Biochemist: The target is a thioredoxin family protein from Inhella, possibly just one domain of it. The site is mostly loop, with acidic side chains crowded beside hydrophobic ones. How can a binder cover the greasy parts without stranding the carboxylates away from water?

The target sequence is: MNPETPLDLYCLCAAWCGTCRGYEQVLQAVAAQRPGVRIHWVDIEDQAERVGDVDVETFPTLLLAEAKVIRFFGPVLPHEASVLQLLDRAHDWLVTDPEATHLLTRLRAAD

The starting nanobody, numbered sequentially along its chain, is: QVQLQESGGGLVQAGGSLRLSCAASGNPSALRLMGWYRQAPGKEREFVAAIAYSGITYYADSVKGRFTISRDNAKNTVYLQMNSLKPEDTAVYYCASRYRRYWGQGTQVTVSS

Structure prediction before any mutation:
Amino acid sequence: MNPETPLDLYCLCAAWCGTCRGYEQVLQAVAAQRPGVRIHWVDIEDQAERVGDVDVETFPTLLLAEAKVIRFFGPVLPHEASVLQLLDRAHDWLVTDPEATHLLTRLRAAD
Amino acid sequence: QVQLQESGGGLVQAGGSLRLSCAASGNPSALRLMGWYRQAPGKEREFVAAIAYSGITYYADSVKGRFTISRDNAKNTVYLQMNSLKPEDTAVYYCASRYRRYWGQGTQVTVSS
């Protein structure tokens, strides 16, 4: 991983989803163990314009970006170990789906 | 475009039941996660229940065990079965899709004591 390029981890969640409750704290604990990871919490109802037309119906759903490169986009088990594994294996994936690219663009415009 | 039409509201005595329907049409991607919200007079609109195309369901704590959300994907219709109704369930019930981006007109549910 390039230490000069931070990883942006966007978490798409809903307040009414039970697995989302407390998950932000899980992600903060993960970030403490992995320097260079920035956590972005996205509530799909409060920030619906940022999510746009993306078809997300399972939560939590993560988008992992390294600069403009999308390393992962999909649902993840809400466990610290699953997120750590995702981050450690980030270089194994490349997501080229236009839907994911459009989502990242919208998320960054609000940053 | 998405069109949502609720039906099935009405007046019912406490302890009774009602079944709401939401007929939906439009862009299939906007109809995958659908739900019900309600708004009582003088209060903010609040989440009631949601259902994914896959069948995964979500409920507000205040309605768990009394309300059941379901869907018929062939008909693009979502249902809310409301049992053991209480006066505090009195509200306009709205069908919504795509994270509250599309709304129906609402249907009134009134529960008398």
């Amino acid at each position: 991983m390039n230490p000069e390029t931070p990883l942006d981890l966007y978490c798409l969640c809903a307040a009414w989803c039970g697995t989302c409750r407390g998950y932000e704290q899980v992600l903060q604990a993960v970030a403490a163990q992995r320097p260079g990871v920035r956590i972005h919490w996205v509530d799909i109802e409060d920030q619906a314009e940022r999510v746009g037309d993306v078809d997300v119906e399972t939560f939590p759903t993560l988008l992992l970006a390294e600069a403009k490169v999308i390393r992962f986009f999909g649902p993840v088990l809400p466990h610290e170990a699953s997120v750590l594994q995702l981050l450690d294996r980030a270089h194994d994936w490349l997501v080229t789906d236009p839907e994911a690219t459009h989502l990242l663009t919208r998320l960054r415009a609000a940053d | 475009q998405v069109q949502l039409q609720e039906s099935g509201g009405g007046l019912v005595q406490a302890g009774g039941s009602l079944r709401l329907s939401c007929a939906a049409s439009g862009n299939p991607s906007a109809l995958r996660l659908m739900g019900w919200y309600r708004q009582a007079p003088g209060k903010e609109r609040e989440f009631v229940a949601a259902i994914a195309y896959s069948g995964i369901t979500y409920y507000a704590d205040s309605v768990k065990g009394r309300f059941t959300i379901s869907r018929d994907n062939a008909k693009n219709t979502v249902y809310l079965q409301m049992n053991s109704l209480k006066p505090e369930d009195t509200a306009v019930y709205y069908c919504a899709s795509r994270y509250r981006r599309y709304w129906g007109q609402g249907t009134q549910v009134t529960v008398s004591s």

Structural biologist: The structures here are computer models, and the binding effects are predicted from them, with nothing measured. At the start, the binder's CDR3 arginines face target Glu45, Asp46 and Asp53, while its Leu33, Phe47, Ala50 and Tyr58 gather around target Trp16.

Biochemist: Each step substitutes binder residues in the best design so far. Are Tyr53→Phe and Arg100→Tyr expected to keep, gain or lose binding?

Structural biologist: Likely to lose it. In CDR2, Tyr53 makes a backbone hydrogen bond with target Glu57, which phenylalanine could retain. In CDR3, Arg100 forms salt bridges with target Glu45 and Asp46, which tyrosine cannot. I suspect the missing charge, but the variant has no reliable pose.

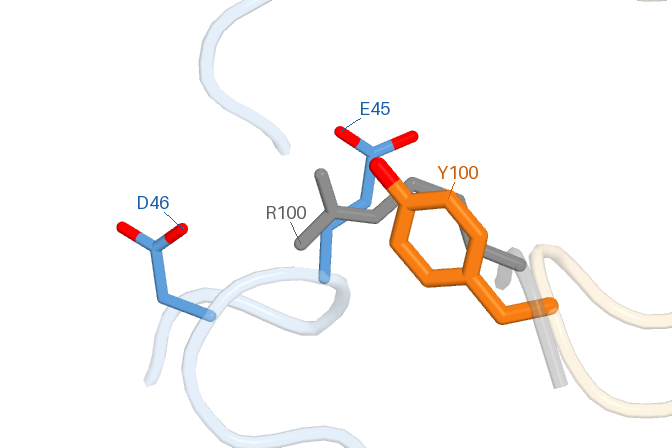
Arg100→Tyr near target Glu45 and Asp46, with the old side chain gray, the new one orange and target residues blue. In every panel, a dashed line is a polar contact in that particular model; the text goes by what most predictions agree on, which may be fewer bonds.

Biochemist: Do Tyr58→Val and Tyr99→Lys weaken binding?

Structural biologist: Yes, sharply, the prediction says. CDR2's Tyr58 lies against target Trp16 and Cys17, and CDR3's Tyr99 against target Ile44 and Val51. Both also hydrogen-bond to target backbone. Valine shortens the reach and lysine brings charge to a greasy patch, though the new placement is uncertain.

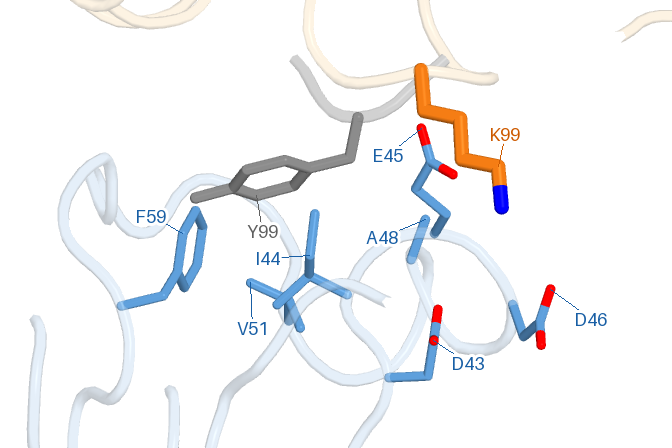
Tyr99→Lys laid onto the earlier pose, near target Ile44, Glu45 and Val51.

Biochemist: Judge Tyr58→Pro with Tyr99→Phe: does binding drop?

Structural biologist: Yes, predicted binding drops steeply. Proline removes the aromatic ring beside target Trp16 and constrains the backbone, while phenylalanine removes only a hydroxyl. Without a dependable pose, I cannot divide the blame.

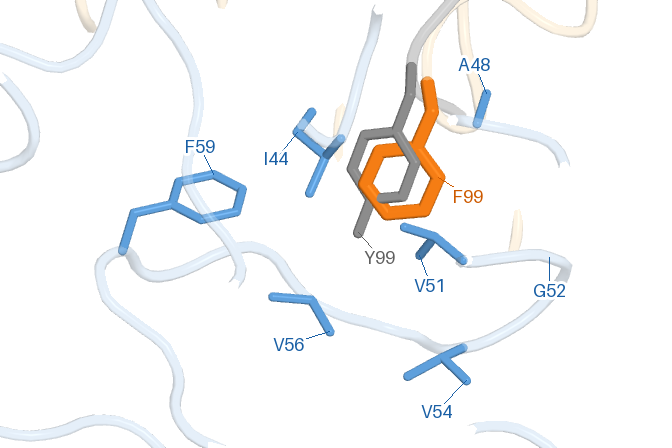
Tyr99→Phe laid onto the earlier pose, near target Ile44, Val51 and Val56.

Biochemist: Tyr99→Ala with Arg101→Thr: keep or toss?

Structural biologist: Either, since predicted binding is about unchanged, so the starting design stays. Ala99 gives up the tyrosine's contacts and touches target Glu45. Thr101, in CDR3, loses the salt bridge to target Asp53 and grazes Ala48. Binder Tyr58 picks up target Phe59 as Leu33 releases it. The contacts don't explain why these losses cost so little.

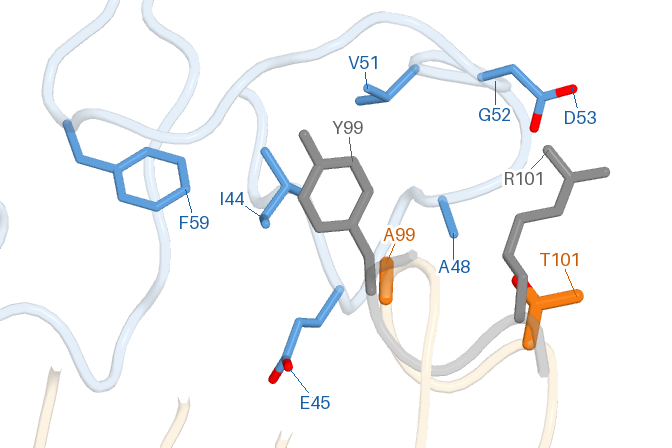
Tyr99→Ala and Arg101→Thr near target Ile44, Glu45, Ala48 and Asp53.

Biochemist: What is expected of Tyr58→Gly with Tyr99→Phe?

Structural biologist: Likely to lose a great deal of binding, with no convincing pose. Glycine leaves no side chain to cover target Trp16 and Cys17. Since position 99 tolerates even alanine in the previous step, I suspect position 58.

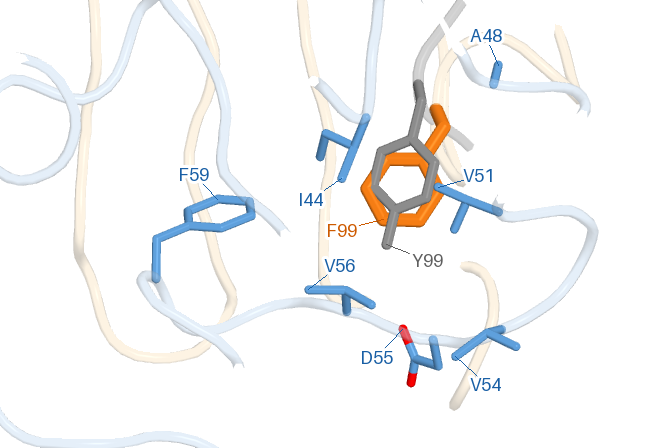
Tyr99→Phe near target Ile44, Val51 and Val56.

Biochemist: Do Tyr58→Asp and Arg100→Asn weaken binding?

Structural biologist: Yes, severely in the prediction. The pose is unresolved, but aspartate replaces the ring beside target Trp16 with a charge that an acidic surface should repel, and asparagine cannot make salt bridges to target Glu45 and Asp46.

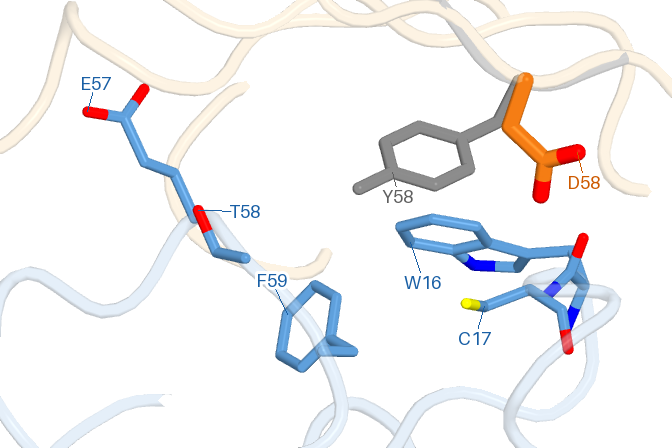
Tyr58→Asp laid onto the earlier pose, near target Trp16, Cys17 and Glu57.

Biochemist: Judge Ser54→Asp, Arg98→Asn and Arg101→Thr together: does binding drop?

Structural biologist: Yes, a large drop is predicted, with no trustworthy pose. CDR2's Ser54 grazes target Glu57, so aspartate would put like charges together. Both CDR3 arginines pair with target Asp53, and removing both may leave it unpartnered.

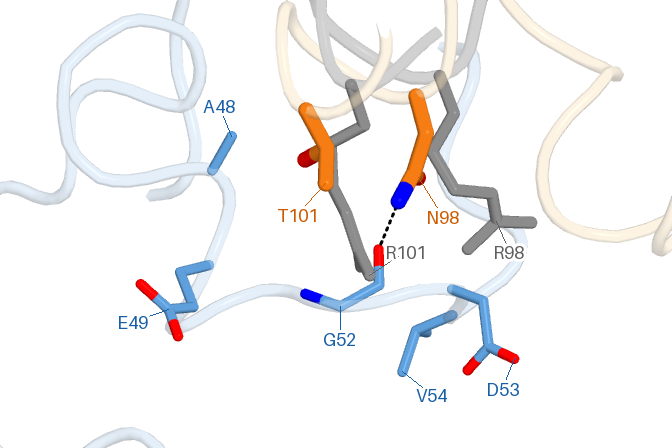
Arg98→Asn and Arg101→Thr near target Gly52 and Asp53.

Biochemist: Ala52→Ser with Tyr53→Arg: keep or toss?

Structural biologist: Keep; predicted binding improves, making this the best design so far. In CDR2, Ala52 merely rests against target Glu57, whereas serine adds a hydrogen bond. Arg53 retains the backbone bond and forms salt bridges with target Asp55 and Glu57. Binder Arg32 leaves those salt bridges for one with target Glu99, and Ser54 also bonds to Glu57. Surrounding the carboxylates with donors probably helps, though neither substitution is tested alone.

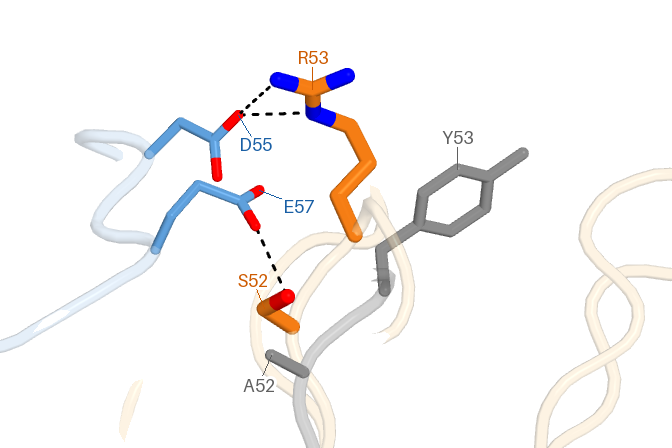
Tyr53→Arg and Ala52→Ser near target Asp55 and Glu57.

Biochemist: From that design, should Arg53→Lys with Tyr99→Leu keep, gain or lose binding?

Structural biologist: Likely to lose it. Lys53 only brushes target Glu57 and makes neither salt bridge, suggesting that arginine's reach and broad guanidinium matter beyond its charge. Leu99 touches target Trp16, Ile44 and Glu45 but lacks the tyrosine's hydrogen bonds to the backbone of Val54 and Val56.

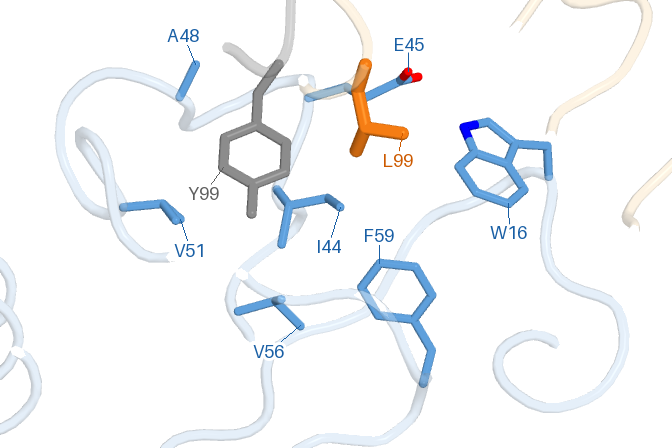
Tyr99→Leu near target Trp16, Ile44, Glu45 and Val56.

Biochemist: Do Ser52→Ala and Arg100→Ser weaken binding?

Structural biologist: Yes, they are predicted to. Ala52 loses the hydrogen bond to target Glu57. Ser100 hardly reaches target Glu45 and forfeits both salt bridges. A new pairing between binder Asp61 and target Arg21 apparently does not compensate.

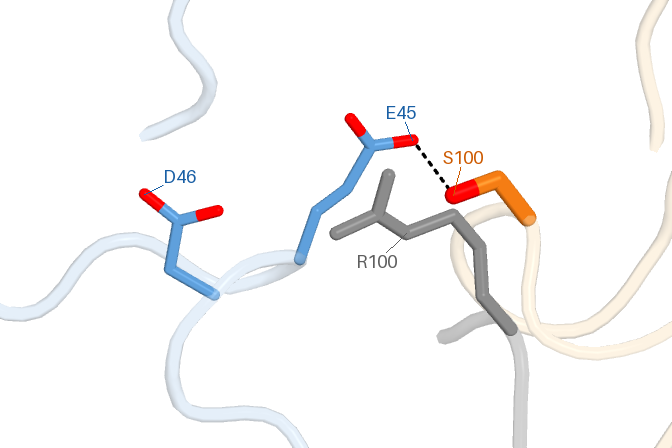
Arg100→Ser near target Glu45 and Asp46.

Biochemist: Judge Leu33→Phe with Tyr99→Phe: does binding drop?

Structural biologist: No, it climbs in the prediction, and this becomes the best design so far. In CDR1, Leu33 touches only target Trp16, while phenylalanine also reaches Val56, Glu57 and Phe59. Phe99 loses the hydrogen bonds and lies against target Ile44 and Glu45. Binder Ser29 and Ile56 settle against target Asp53 and Thr58, respectively. Broader packing may outweigh the lost bonds.

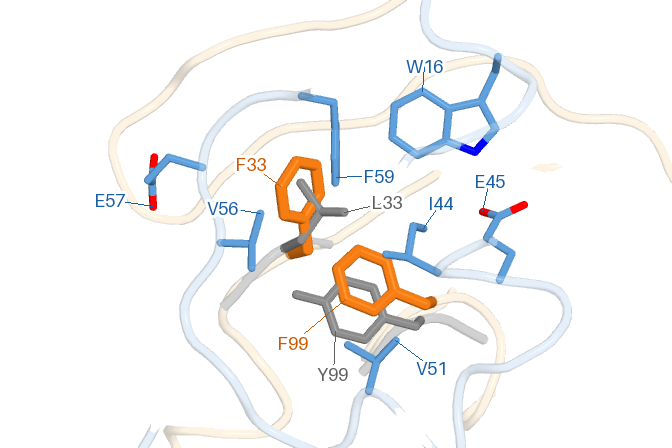
Tyr99→Phe and Leu33→Phe near target Trp16, Ile44, Val56 and Phe59.

Biochemist: Asn27→His, Ser29→Ala and Phe99→Tyr: keep or toss?

Structural biologist: Toss; predicted binding worsens. In CDR1, His27 loses a glancing contact with target Asp53, and Ala29 still touches that aspartate but cannot hydrogen-bond as serine does. Tyr99 sits as phenylalanine does, without regaining its backbone bonds, so its hydroxyl seems to earn nothing here.

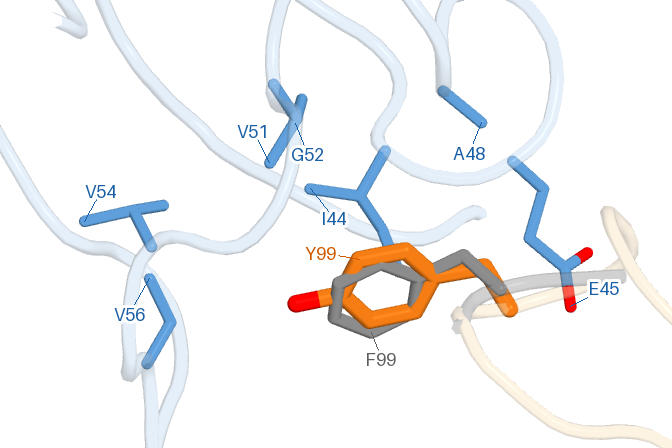
Phe99→Tyr near target Ile44, Glu45 and Val56.

Biochemist: What is expected of Arg98→Tyr, Phe99→Leu and Arg100→Pro?

Structural biologist: Likely to lose binding heavily. CDR3 rearranges: Tyr98 moves from target Gly52 and Asp53 to Trp16, Ile44 and Glu45, Leu99 shifts to Val51, Val54 and Val56, and Pro100 lands by Asp53. Both replaced arginines' salt bridges vanish, and binder Arg101 pairing with target Glu45 seems insufficient.

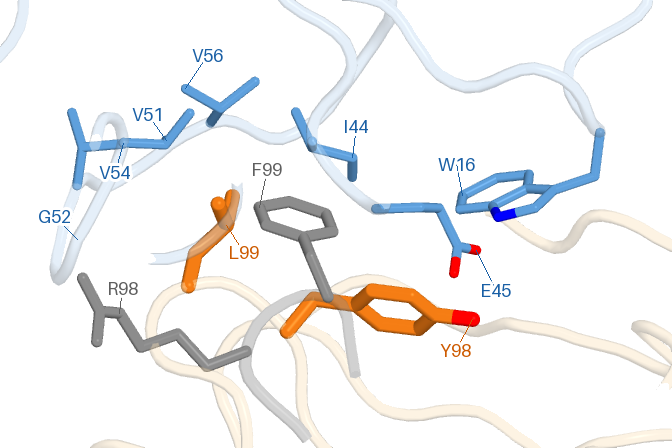
Phe99→Leu and Arg98→Tyr, with the old binder laid onto the new pose, near target Trp16, Ile44 and Val51.

Biochemist: Do Arg53→Ser and Ser54→Thr weaken binding?

Structural biologist: Yes, according to the prediction. Ser53 hydrogen-bonds to target Glu57, but the salt bridges to Asp55 and Glu57 are gone. Thr54 preserves serine's bonds to that glutamate and adds packing, so the lost arginine is the likelier cause.

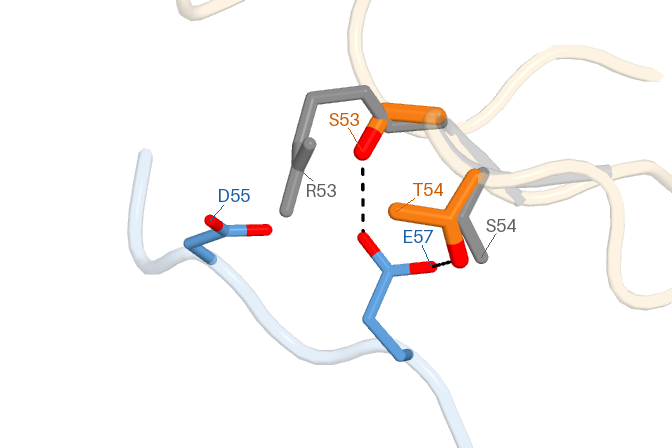
Arg53→Ser and Ser54→Thr near target Asp55 and Glu57.

Biochemist: Judge Ser29→Asp with Tyr58→Phe: does binding drop?

Structural biologist: Yes, it is predicted to drop. Asp29 loses its hold on target Asp53, plausibly through repulsion. Phe58 still covers target Trp16 and Cys17 and adds Thr58 and Phe59, but lacks the hydrogen bond to Glu57's backbone. Either loss could matter.

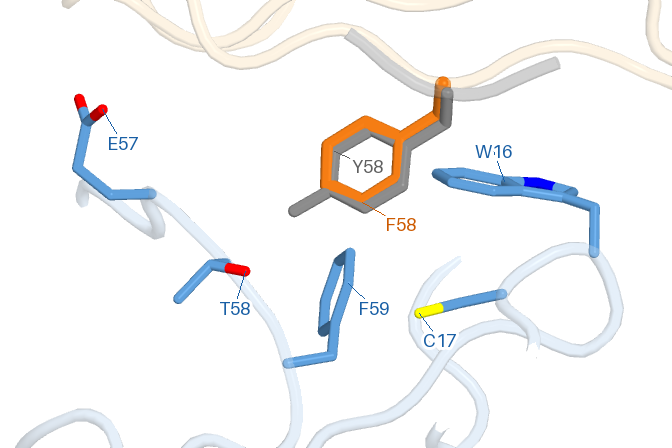
Tyr58→Phe near target Trp16, Cys17, Glu57 and Phe59.

Biochemist: Ser54→Tyr with Ile56→Gln: keep or toss?

Structural biologist: Toss; predicted binding is far worse. Tyr54 leans on target Glu57 without serine's hydrogen bonds, and Gln56, also in CDR2, gives up the packing against target Thr58. Binder Arg32 trades its bonds to target Asp53 and Glu99 for a salt bridge with Asp55. The ring may be too bulky for this polar cluster.

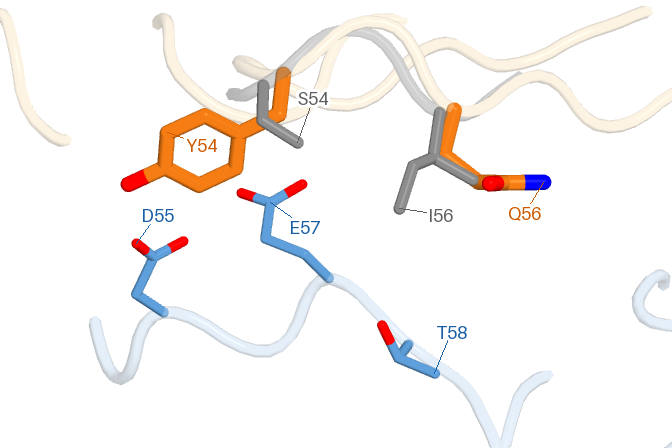
Ser54→Tyr and Ile56→Gln near target Asp55, Glu57 and Thr58.

Biochemist: Should Phe33→Thr with Tyr58→Asp keep, gain or lose binding?

Structural biologist: Likely to lose it by a wide margin, and no credible pose emerges. Both rings lie against target Trp16, so smaller polar side chains probably uncover it, while aspartate adds charge near target Glu57.

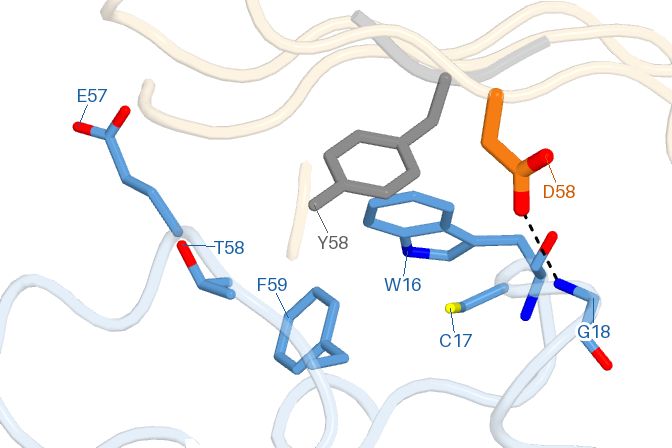
Tyr58→Asp near target Trp16, Cys17 and Glu57.

Biochemist: Do Phe33→Leu, Arg98→Gly and Phe99→Tyr weaken binding?

Structural biologist: No, they are predicted to strengthen it, giving a new best design so far. Leu33 touches only target Trp16 again, and Tyr99 regains Val51 and the backbone bonds to Val54 and Val56. Gly98 just skims target Ala48, while binder Arg101 leaves target Glu49's charge to take over the bonds to Gly52 and Asp53.

Two substitutions are reversions, so only Arg98→Gly separates this from the design that introduced Ser52 and Arg53, and it is the stronger in the predictions. Glycine may give the loop room or flexibility, letting one arginine serve that aspartate.

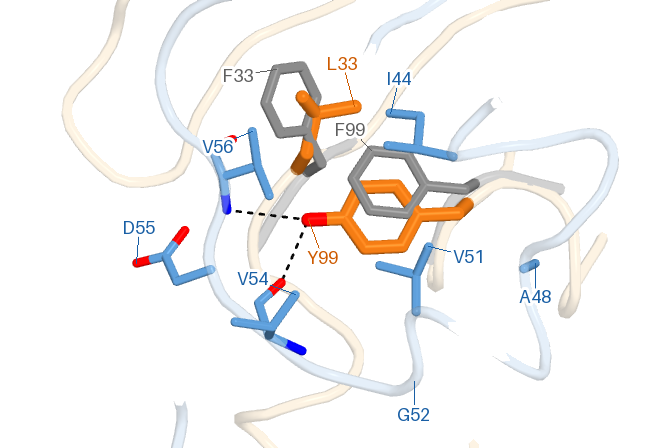
Phe99→Tyr and Phe33→Leu near target Ile44, Val51, Val54 and Val56.

Biochemist: Judge Leu33→Trp with Ser52→Asn: does binding drop?

Structural biologist: Yes, predicted binding falls a long way. Trp33 keeps target Trp16 and adds Phe59 and a bond to Val56's backbone. Asn52, however, bonds to target Glu57's backbone instead of its carboxylate. Binder Arg53 and Ser54 lose their backbone bonds to that glutamate, and Ile56 leaves target Thr58. The added bulk may displace CDR2.

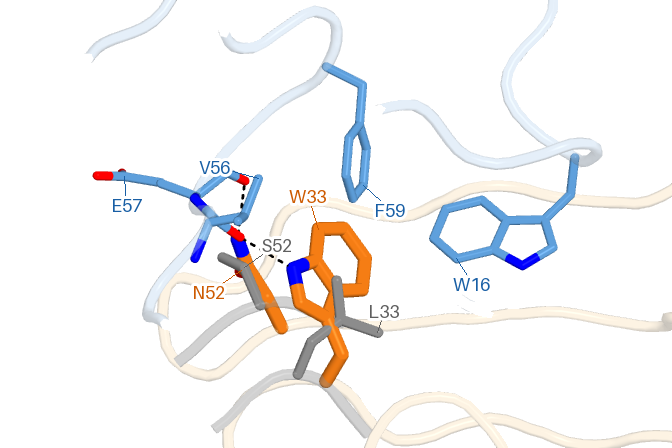
Leu33→Trp and Ser52→Asn near target Trp16, Val56, Glu57 and Phe59.

Biochemist: Which design comes out best overall?

Structural biologist: The one carrying Ala52→Ser, Tyr53→Arg and Arg98→Gly. It is predicted to bind far better than the start, with a confidently modelled interface.

Its sequence is: QVQLQESGGGLVQAGGSLRLSCAASGNPSALRLMGWYRQAPGKEREFVAAISRSGITYYADSVKGRFTISRDNAKNTVYLQMNSLKPEDTAVYYCASGYRRYWGQGTQVTVSS

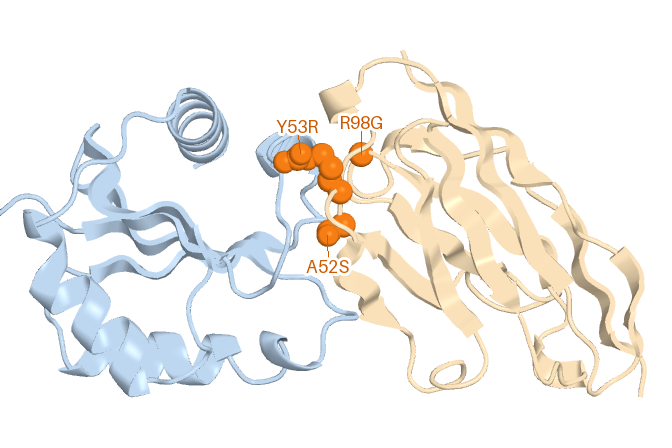
The final complex, with the target pale blue, the binder pale orange and side chains that differ from the start as orange spheres.

Biochemist: What does this target want from a binder?

Structural biologist: The predictions favor a hydrophobic center ringed by positive charges and hydrogen-bond donors. Target Trp16 wants cover from binder Tyr58, Phe47, Ala50 and a leucine or phenylalanine at 33. Tyr99 suits target Ile44 and Val51 and the nearby backbone, though that position is more forgiving.

Around them, the models favor small hydroxyl side chains at binder 52 and 54 for target Glu57, and arginines at 53 for target Asp55, at 100 for Glu45 and Asp46, and at 101 for Asp53. More positive charge is not always preferred, since glycine is favored at 98 with Arg101 present.

Although the substitutions come in combination, the predictions argue against adding aspartates facing this acidic surface, removing the ring at binder 58, stripping Arg53 or Arg100, and crowding the serines around target Glu57.